Target, a TOBE domain-containing protein from Arenibacter: MNSFKGHILEVETVGNLSLVRVALGKNTQWVSVVLDTPQTAPYLVPREDIRVLFKETEVILNLQDPNLLSVDNYLKGTVKEVEAGEILSRLVLDTEIGELVAVVGSKSLKRLGLDRNMSVLAMVKMNELILAP

Starting design, a 72-residue minibinder: SLEKTLRHRMNRLKQLMQGPEKLTTMELFLARLSINNLIDTANDYDDMDELKRELQETKKAVEAAWEKRQRQ

Predicted starting complex, target first:
Amino acid sequence: MNSFKGHILEVETVGNLSLVRVALGKNTQWVSVVLDTPQTAPYLVPREDIRVLFKETEVILNLQDPNLLSVDNYLKGTVKEVEAGEILSRLVLDTEIGELVAVVGSKSLKRLGLDRNMSVLAMVKMNELILAP
Amino acid sequence: SLEKTLRHRMNRLKQLMQGPEKLTTMELFLARLSINNLIDTANDYDDMDELKRELQETKKAVEAAWEKRQRQ
């Protein structure tokens, strides 16, 4: 489980659904969707310190322009470690917010030529995040 | 704590499932994604056994509400 500290920038609520914008670093803002509201979850307010959690298997690694994908959360990283398996491979990225772990298909690793010292984008869909105060 | 947060979100889902007809189809769909994400998150830890059991019961309620919506 990846886990990073940040703080809430803004909350947009429609019905029982909130879109939460989070600052994770100097240059990183992510969005999370949550089936909750500021009225039922009082920590959903600007300036609230929170943690952002997501599974290593929900990280997409992208070598190209993120603006061509329907994913709102991306973070630049440099590949630090690669543990290649037969089916799944584990990568550790250095990012501005710390070490980020991705688990990807080993065939995708090989096809993309992912190796140490490469610049990549880590991408995560807004529905795969957990916010914890 | 994380466990407190997961329990709060589970309890919110349980509350919403008391009147699922008041939810939009998108909100009900997201309830299904949310309960699975809570289960997966809790399963990453060794010390949340009671919460894990309660999450499974909550999932049954969410899935029942979804099935009812699909038959309408």

The site on the target combines strands, which carry L17, V33, V34, I130, L131 and A132, with loops bearing M1, N16, L35, D36, T40, Y43, K55 and P133. N127 and E128 lie in a helical stretch. The binder presents its helices 1 and 2 to this surface.

All structures and changes in binding described here come from computation, not experiment. Each candidate makes a swap in the working design, the best one so far, and is compared with it.

## Candidate 1

Problem: How does A31->M, in binder helix 2, affect predicted binding?

Solution: The candidate performs about the same in silico, so A31 stays. Alanine only grazes target L35, whereas methionine rests against it. Binder L30 also gains contact with L35, but binder L16 shifts from L35 to target N16. Contacts seem to be redistributed with no net benefit.

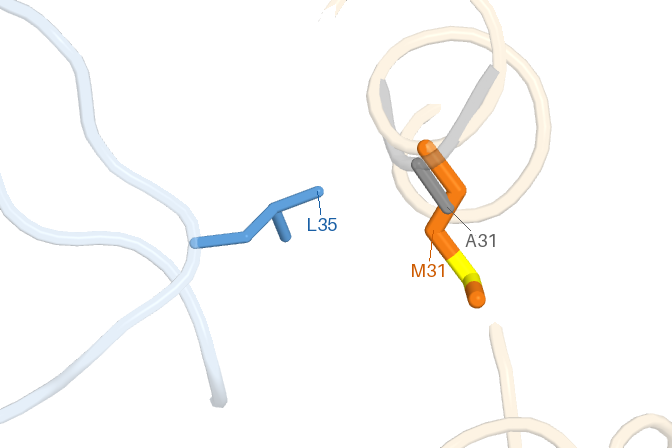
Binder swap A31->M beside target L35, with the old side chain gray, the new one orange and target residues blue. Throughout, dashed lines are the polar contacts of just the one model drawn; the text counts only contacts that most of the models share.

## Candidate 2

Problem: What follows from R9->H in binder helix 1?

Solution: It outperforms the working design in silico and is carried forward. Histidine keeps arginine's hydrogen bond to the backbone of target L131 but gives up contact with V34 and the bond to Y43.

Binder R12 gains a hydrogen bond to the target's L35 backbone and contact with D36. Binder H8 meets target Y43 while losing its bond to the T40 backbone, and binder L2 and T5 leave target L53 and P133, respectively. The shorter side chain may let the helix settle more favorably.

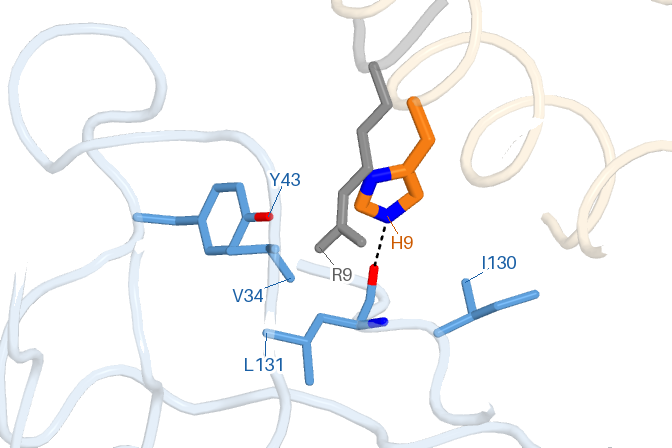
Binder swap R9->H with target V34, Y43, I130 and L131.

## Candidate 3

Problem: How does the binder fare with L16->I in helix 1?

Solution: This swap underperforms in silico and is dropped. Leucine touches target N16 and L35, while isoleucine reaches only L35. Binder R12 also loses its bond to the target's L35 backbone, and binder D40 its packing against target K55. Both side chains are equally large, so branching closer to the backbone is the likely problem.

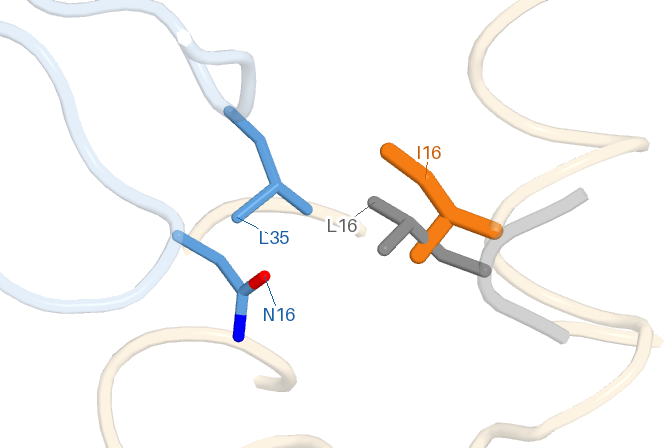
Binder swap L16->I with target N16 and L35.

## Candidate 4

Problem: What does D44->W do in binder helix 2?

Solution: In silico it underperforms, and D44 remains. Aspartate forms a salt bridge with target K55, whereas tryptophan merely brushes M1, K55 and E56. Binder N37 picks up a hydrogen bond to K55 as binder D40 loses one. The bulky ring apparently cannot make up for the lost charge pairing.

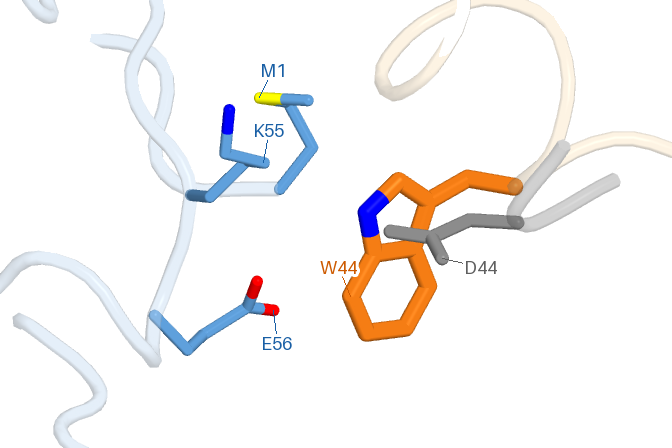
Binder swap D44->W with target M1, K55 and E56.

## Candidate 5

Problem: What is the predicted effect of L6->R in binder helix 1?

Solution: The candidate underperforms by a wide margin in silico and is discarded. Leucine only skims target I130, and arginine finds no lasting partner. Binder H8 moves from target Y43 to A41, binder R12 loses packing against target D36, and binder D40 trades a backbone hydrogen bond with target K55 for a salt bridge. These shifts hardly explain so large a loss; leucine may help hold the binder's helices together.

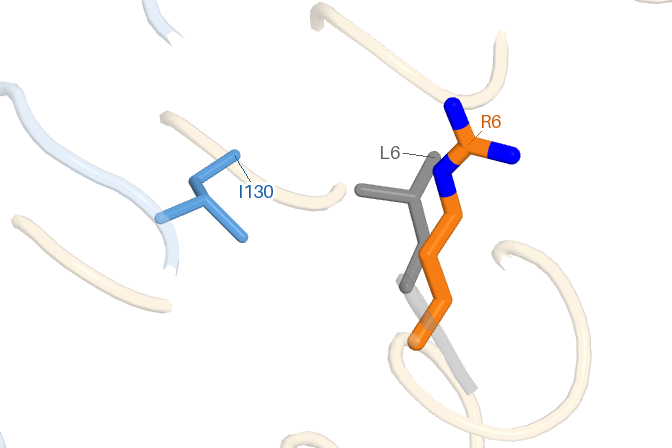
Binder swap L6->R near target I130.

## Candidate 6

Problem: How does H8->R, in binder helix 1, compare with the working design?

Solution: It outperforms in silico, so R8 joins H9 in the working design. Histidine lies against target Y43, while arginine lies against P133. Its long, flexible chain may suit the proline ring, though this exchange alone does not clearly explain the gain.

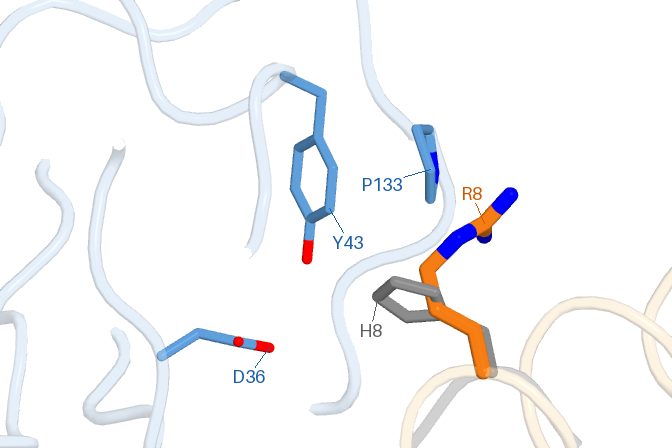
Binder swap H8->R with target D36, Y43 and P133.

## Candidate 7

Problem: What happens with N37->Q in binder helix 2?

Solution: The two designs are roughly level in silico, and N37 stays. The longer amide keeps contact with target I130 and adds a hydrogen bond to the E128 backbone. Meanwhile binder E27 loses contact with target L17, which may offset the new bond.

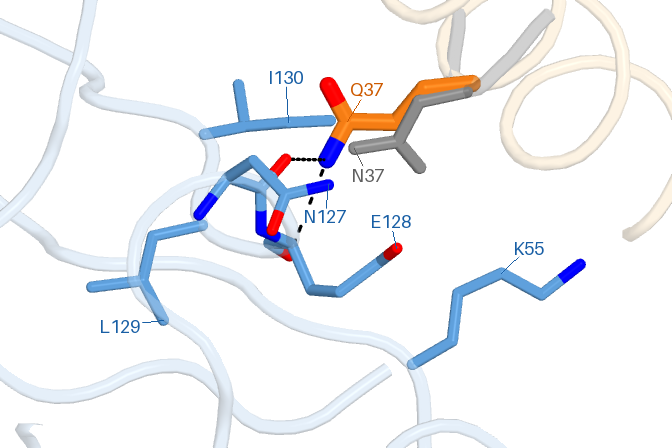
Binder swap N37->Q with target K55, N127, E128, L129 and I130.

## Candidate 8

Problem: Does L30->F, in binder helix 2, alter predicted binding?

Solution: Little changes in silico, so L30 is retained. Leucine sits against target L17, V33 and L35, and phenylalanine extends that footprint to V34 and N127. The ring evidently fits this largely hydrophobic patch, but covering more of it brings no clear advantage.

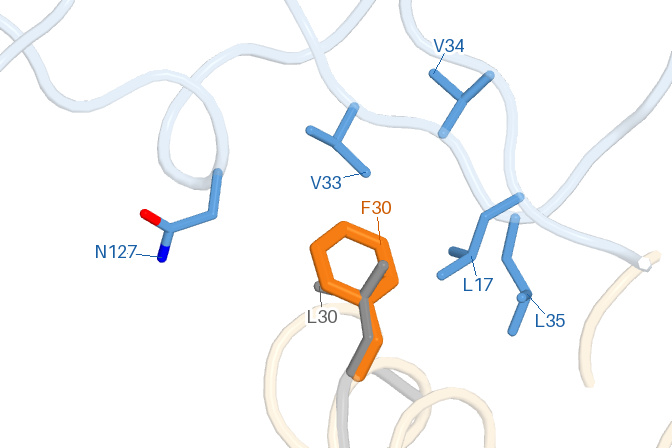
Binder swap L30->F with target L17, V33, V34, L35 and N127.

## Candidate 9

Problem: What comes of N37->D in binder helix 2?

Solution: Aspartate underperforms in silico and is set aside. Asparagine nestles against target I130, but aspartate has only glancing contact with N127, E128 and I130. Since glutamine is tolerated here, the likely trouble is a negative charge beside hydrophobic I130 and acidic E128.

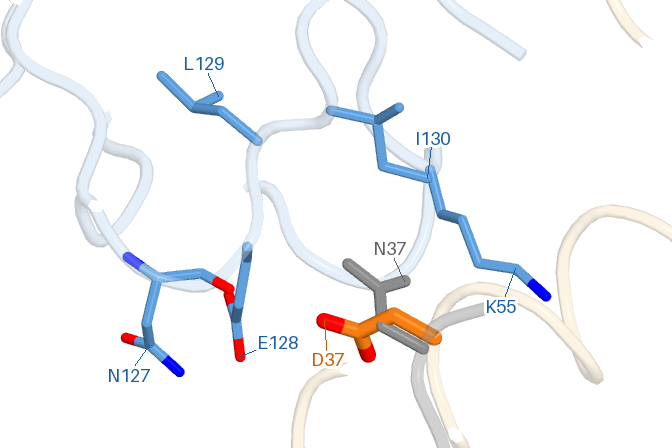
Binder swap N37->D with target K55, N127, E128, L129 and I130.

## Candidate 10

Problem: How does the design respond to T5->Y in binder helix 1?

Solution: It underperforms severely in silico, and T5 is kept. Threonine contacts target A132. Tyrosine does too, and also touches P133 and hydrogen-bonds to its backbone. The added contacts do not account for the result, though the large ring may be hard to accommodate.

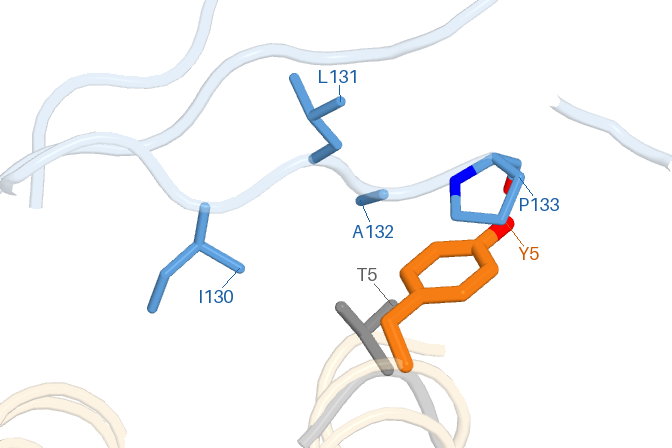
Binder swap T5->Y with target I130, L131, A132 and P133.

## Candidate 11

Problem: What does R12->G in binder helix 1 mean for predicted binding?

Solution: Glycine underperforms in silico, leaving R12 in place. Arginine forms a salt bridge with target D36, hydrogen-bonds to N16 and the L35 backbone, and leans on D36 and T40. Glycine holds none of these contacts. Losing this polar network probably explains the drop, and glycine may also loosen the helix.

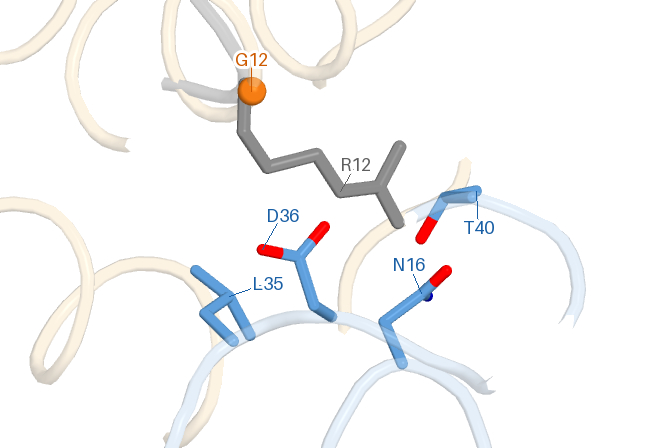
Binder swap R12->G with target N16, L35, D36 and T40.

## Candidate 12

Problem: Where does T41->V, in binder helix 2, leave the design?

Solution: It about matches the working design in silico and is not adopted. Valine, shaped much like threonine, keeps the contacts with target M1 and I130 and adds K55, while binder N37 slips off I130. Threonine's hydroxyl seems dispensable here.

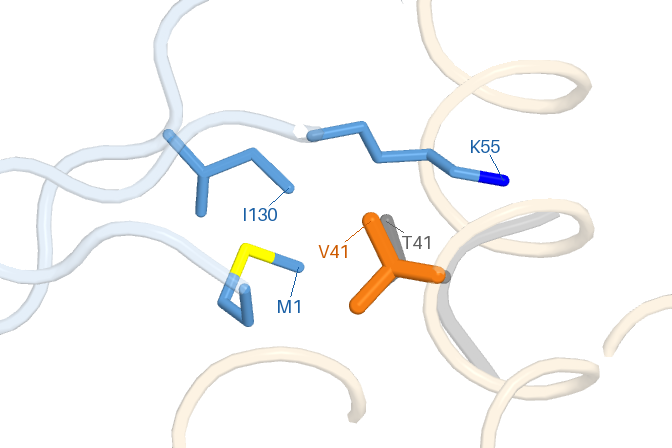
Binder swap T41->V with target M1, K55 and I130.

## Candidate 13

Problem: What is the outcome of E27->H in binder helix 2?

Solution: The candidate underperforms in silico, so E27 stays. Glutamate hydrogen-bonds to the side chain and backbone of target N16 and lies against N16, L17 and L35. Histidine still touches N16 and L35 but loses the bonds and L17. A carboxylate appears better suited to accepting hydrogen bonds from this loop.

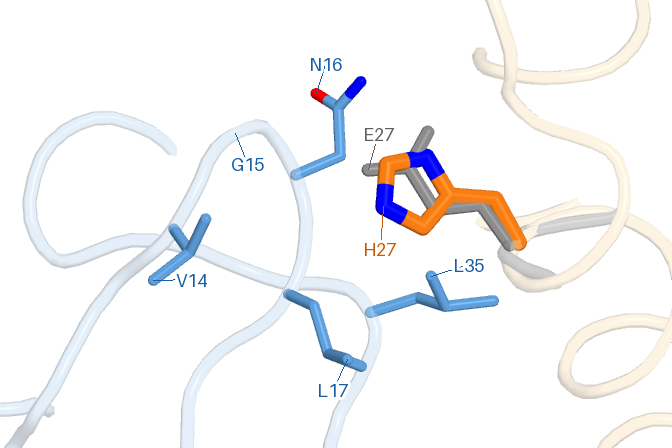
Binder swap E27->H with target V14, G15, N16, L17 and L35.

## Candidate 14

Problem: How does L30->N in binder helix 2 compare?

Solution: There is no clear difference in silico, and L30 remains. Asparagine keeps contact with target L17 but lets go of V33 and L35, while binder L33 gains contact with target N127. With phenylalanine also neutral, position 30 appears tolerant of both size and polarity.

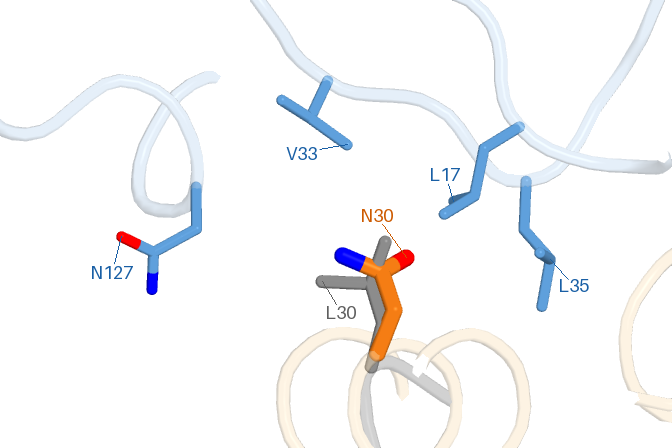
Binder swap L30->N with target L17, V33, L35 and N127.

## Candidate 15

Problem: What does the binder make of E27->M in helix 2?

Solution: Methionine underperforms glutamate in silico and is not kept. It retains contact only with target L35, losing L17 and all bonding to N16. Binder L16 comes against target N16, but a nonpolar contact seems a poor substitute for hydrogen bonding.

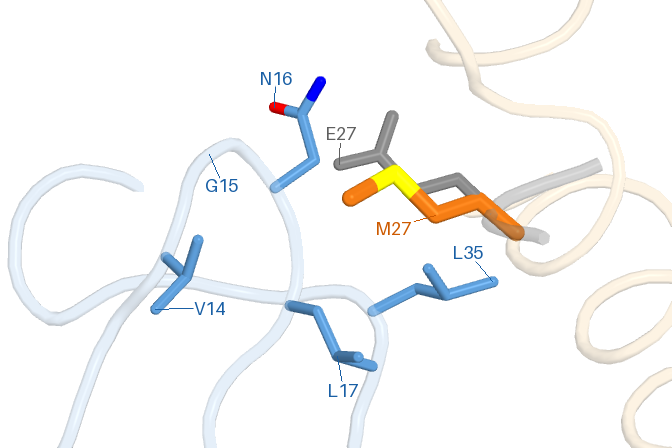
Binder swap E27->M with target V14, G15, N16, L17 and L35.

## Candidate 16

Problem: What results from A31->V in binder helix 2?

Solution: In silico, this candidate underperforms, so alanine stays. Valine presses against target L35, which alanine only grazes. Binder L13 and L16 gain contact with target L35 and N16, respectively, but binder E27 loses target L35 and binder N37 loses target I130. Because the larger methionine is tolerated, valine's rigid branching, which suits helices poorly, is a likelier cause than size.

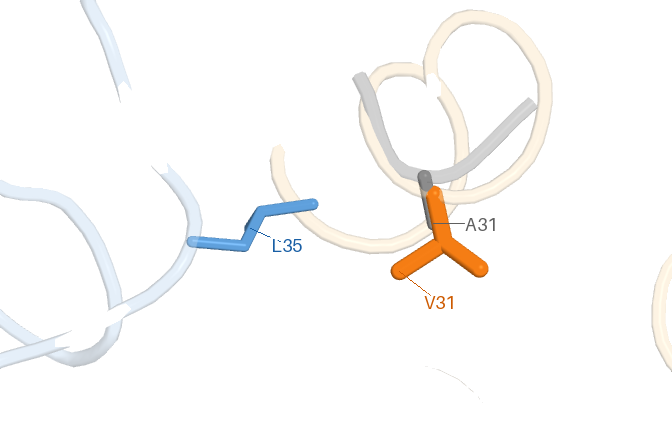
Binder swap A31->V beside target L35.

## Candidate 17

Problem: How does L33->Q, in binder helix 2, affect the prediction?

Solution: Glutamine outperforms leucine in silico and enters the working design. Leucine makes only faint contact with target N127. Glutamine settles against it and hydrogen-bonds to its backbone and to target E128. Binder L30 loses contact with target L17, but matching an amide to this polar patch apparently outweighs that.

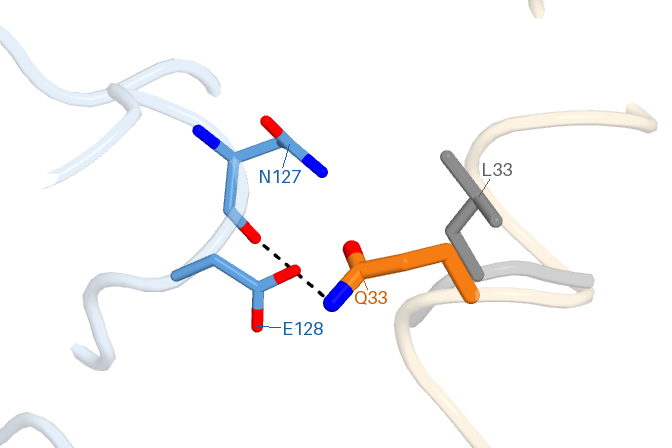
Binder swap L33->Q with target N127 and E128.

## Candidate 18

Problem: What happens with Y45->F, in the binder loop after helix 2?

Solution: Performance in silico is essentially unchanged, and Y45 is retained. Tyrosine just brushes target M1, and phenylalanine has no persistent target contact. At this fringe of the interface, the hydroxyl seems to contribute little.

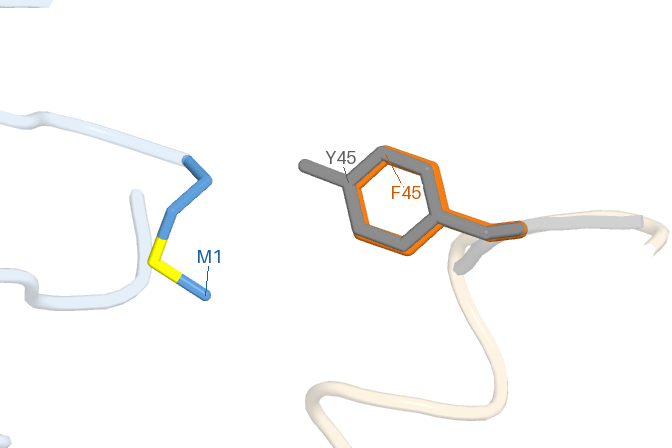
Binder swap Y45->F near target M1.

## Candidate 19

Problem: What is predicted for E27->W in binder helix 2?

Solution: Tryptophan underperforms heavily in silico and is rejected. It touches target N16, L17 and L35, as glutamate does, but loses the hydrogen bonding to N16. Binder L16 leaves target L35, and binder L30 shifts from target V33 to L17. Every replacement tried at position 27 loses the N16 bonds, and tryptophan's bulk may add to the cost by displacing neighbors.

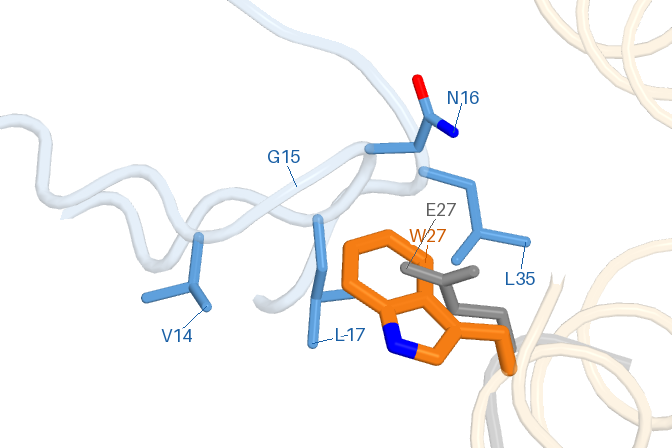
Binder swap E27->W with target V14, G15, N16, L17 and L35.

## The final design

The best design overall carries H8->R + R9->H + L33->Q. It far outperforms the starting design in silico, and its interface is predicted with confidence.

Final sequence: SLEKTLRRHMNRLKQLMQGPEKLTTMELFLARQSINNLIDTANDYDDMDELKRELQETKKAVEAAWEKRQRQ

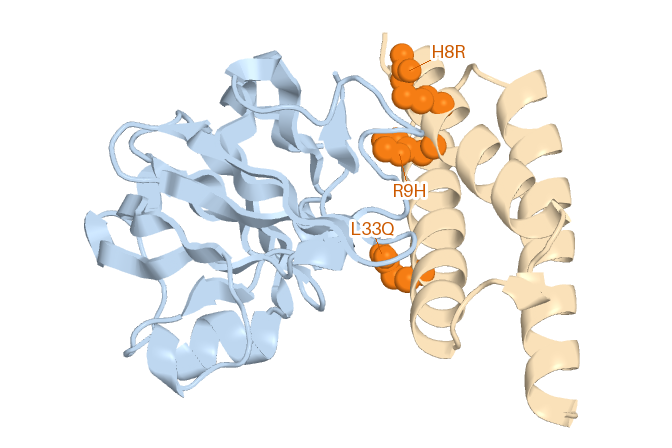
The whole final complex, with the target pale blue, the binder pale orange and side chains that differ from the start as orange spheres.

## What this target wants

The predictions favor well-placed polar side chains around modest hydrophobic packing. Binder R12 supplies a positive charge for target D36 and bonds to N16 and the L35 backbone, while binder E27 supplies a carboxylate for target N16. Binder Q33 offers an amide to target N127 and E128. Histidine is preferred at binder position 9, bonding to the target's L131 backbone, and arginine at position 8, against target P133.

Around these, the predictions favor leucine at binder position 16 against target L35, compact threonine at 5 against target A132, and a neutral amide at 37 beside target I130. Binder D40 pairs with target K55 in the final model, and L6 and D44 are worth keeping despite little direct contact there. Binder positions 30, 41 and 45 tolerate the swaps tried.

The predictions disfavor stripping the polar contacts from binder positions 12 or 27, bulky aromatics at 5, 27 or 44, arginine at 6, aspartate at 37, and branching next to the backbone at 16 or 31. Touching more of the target does not by itself improve predicted binding.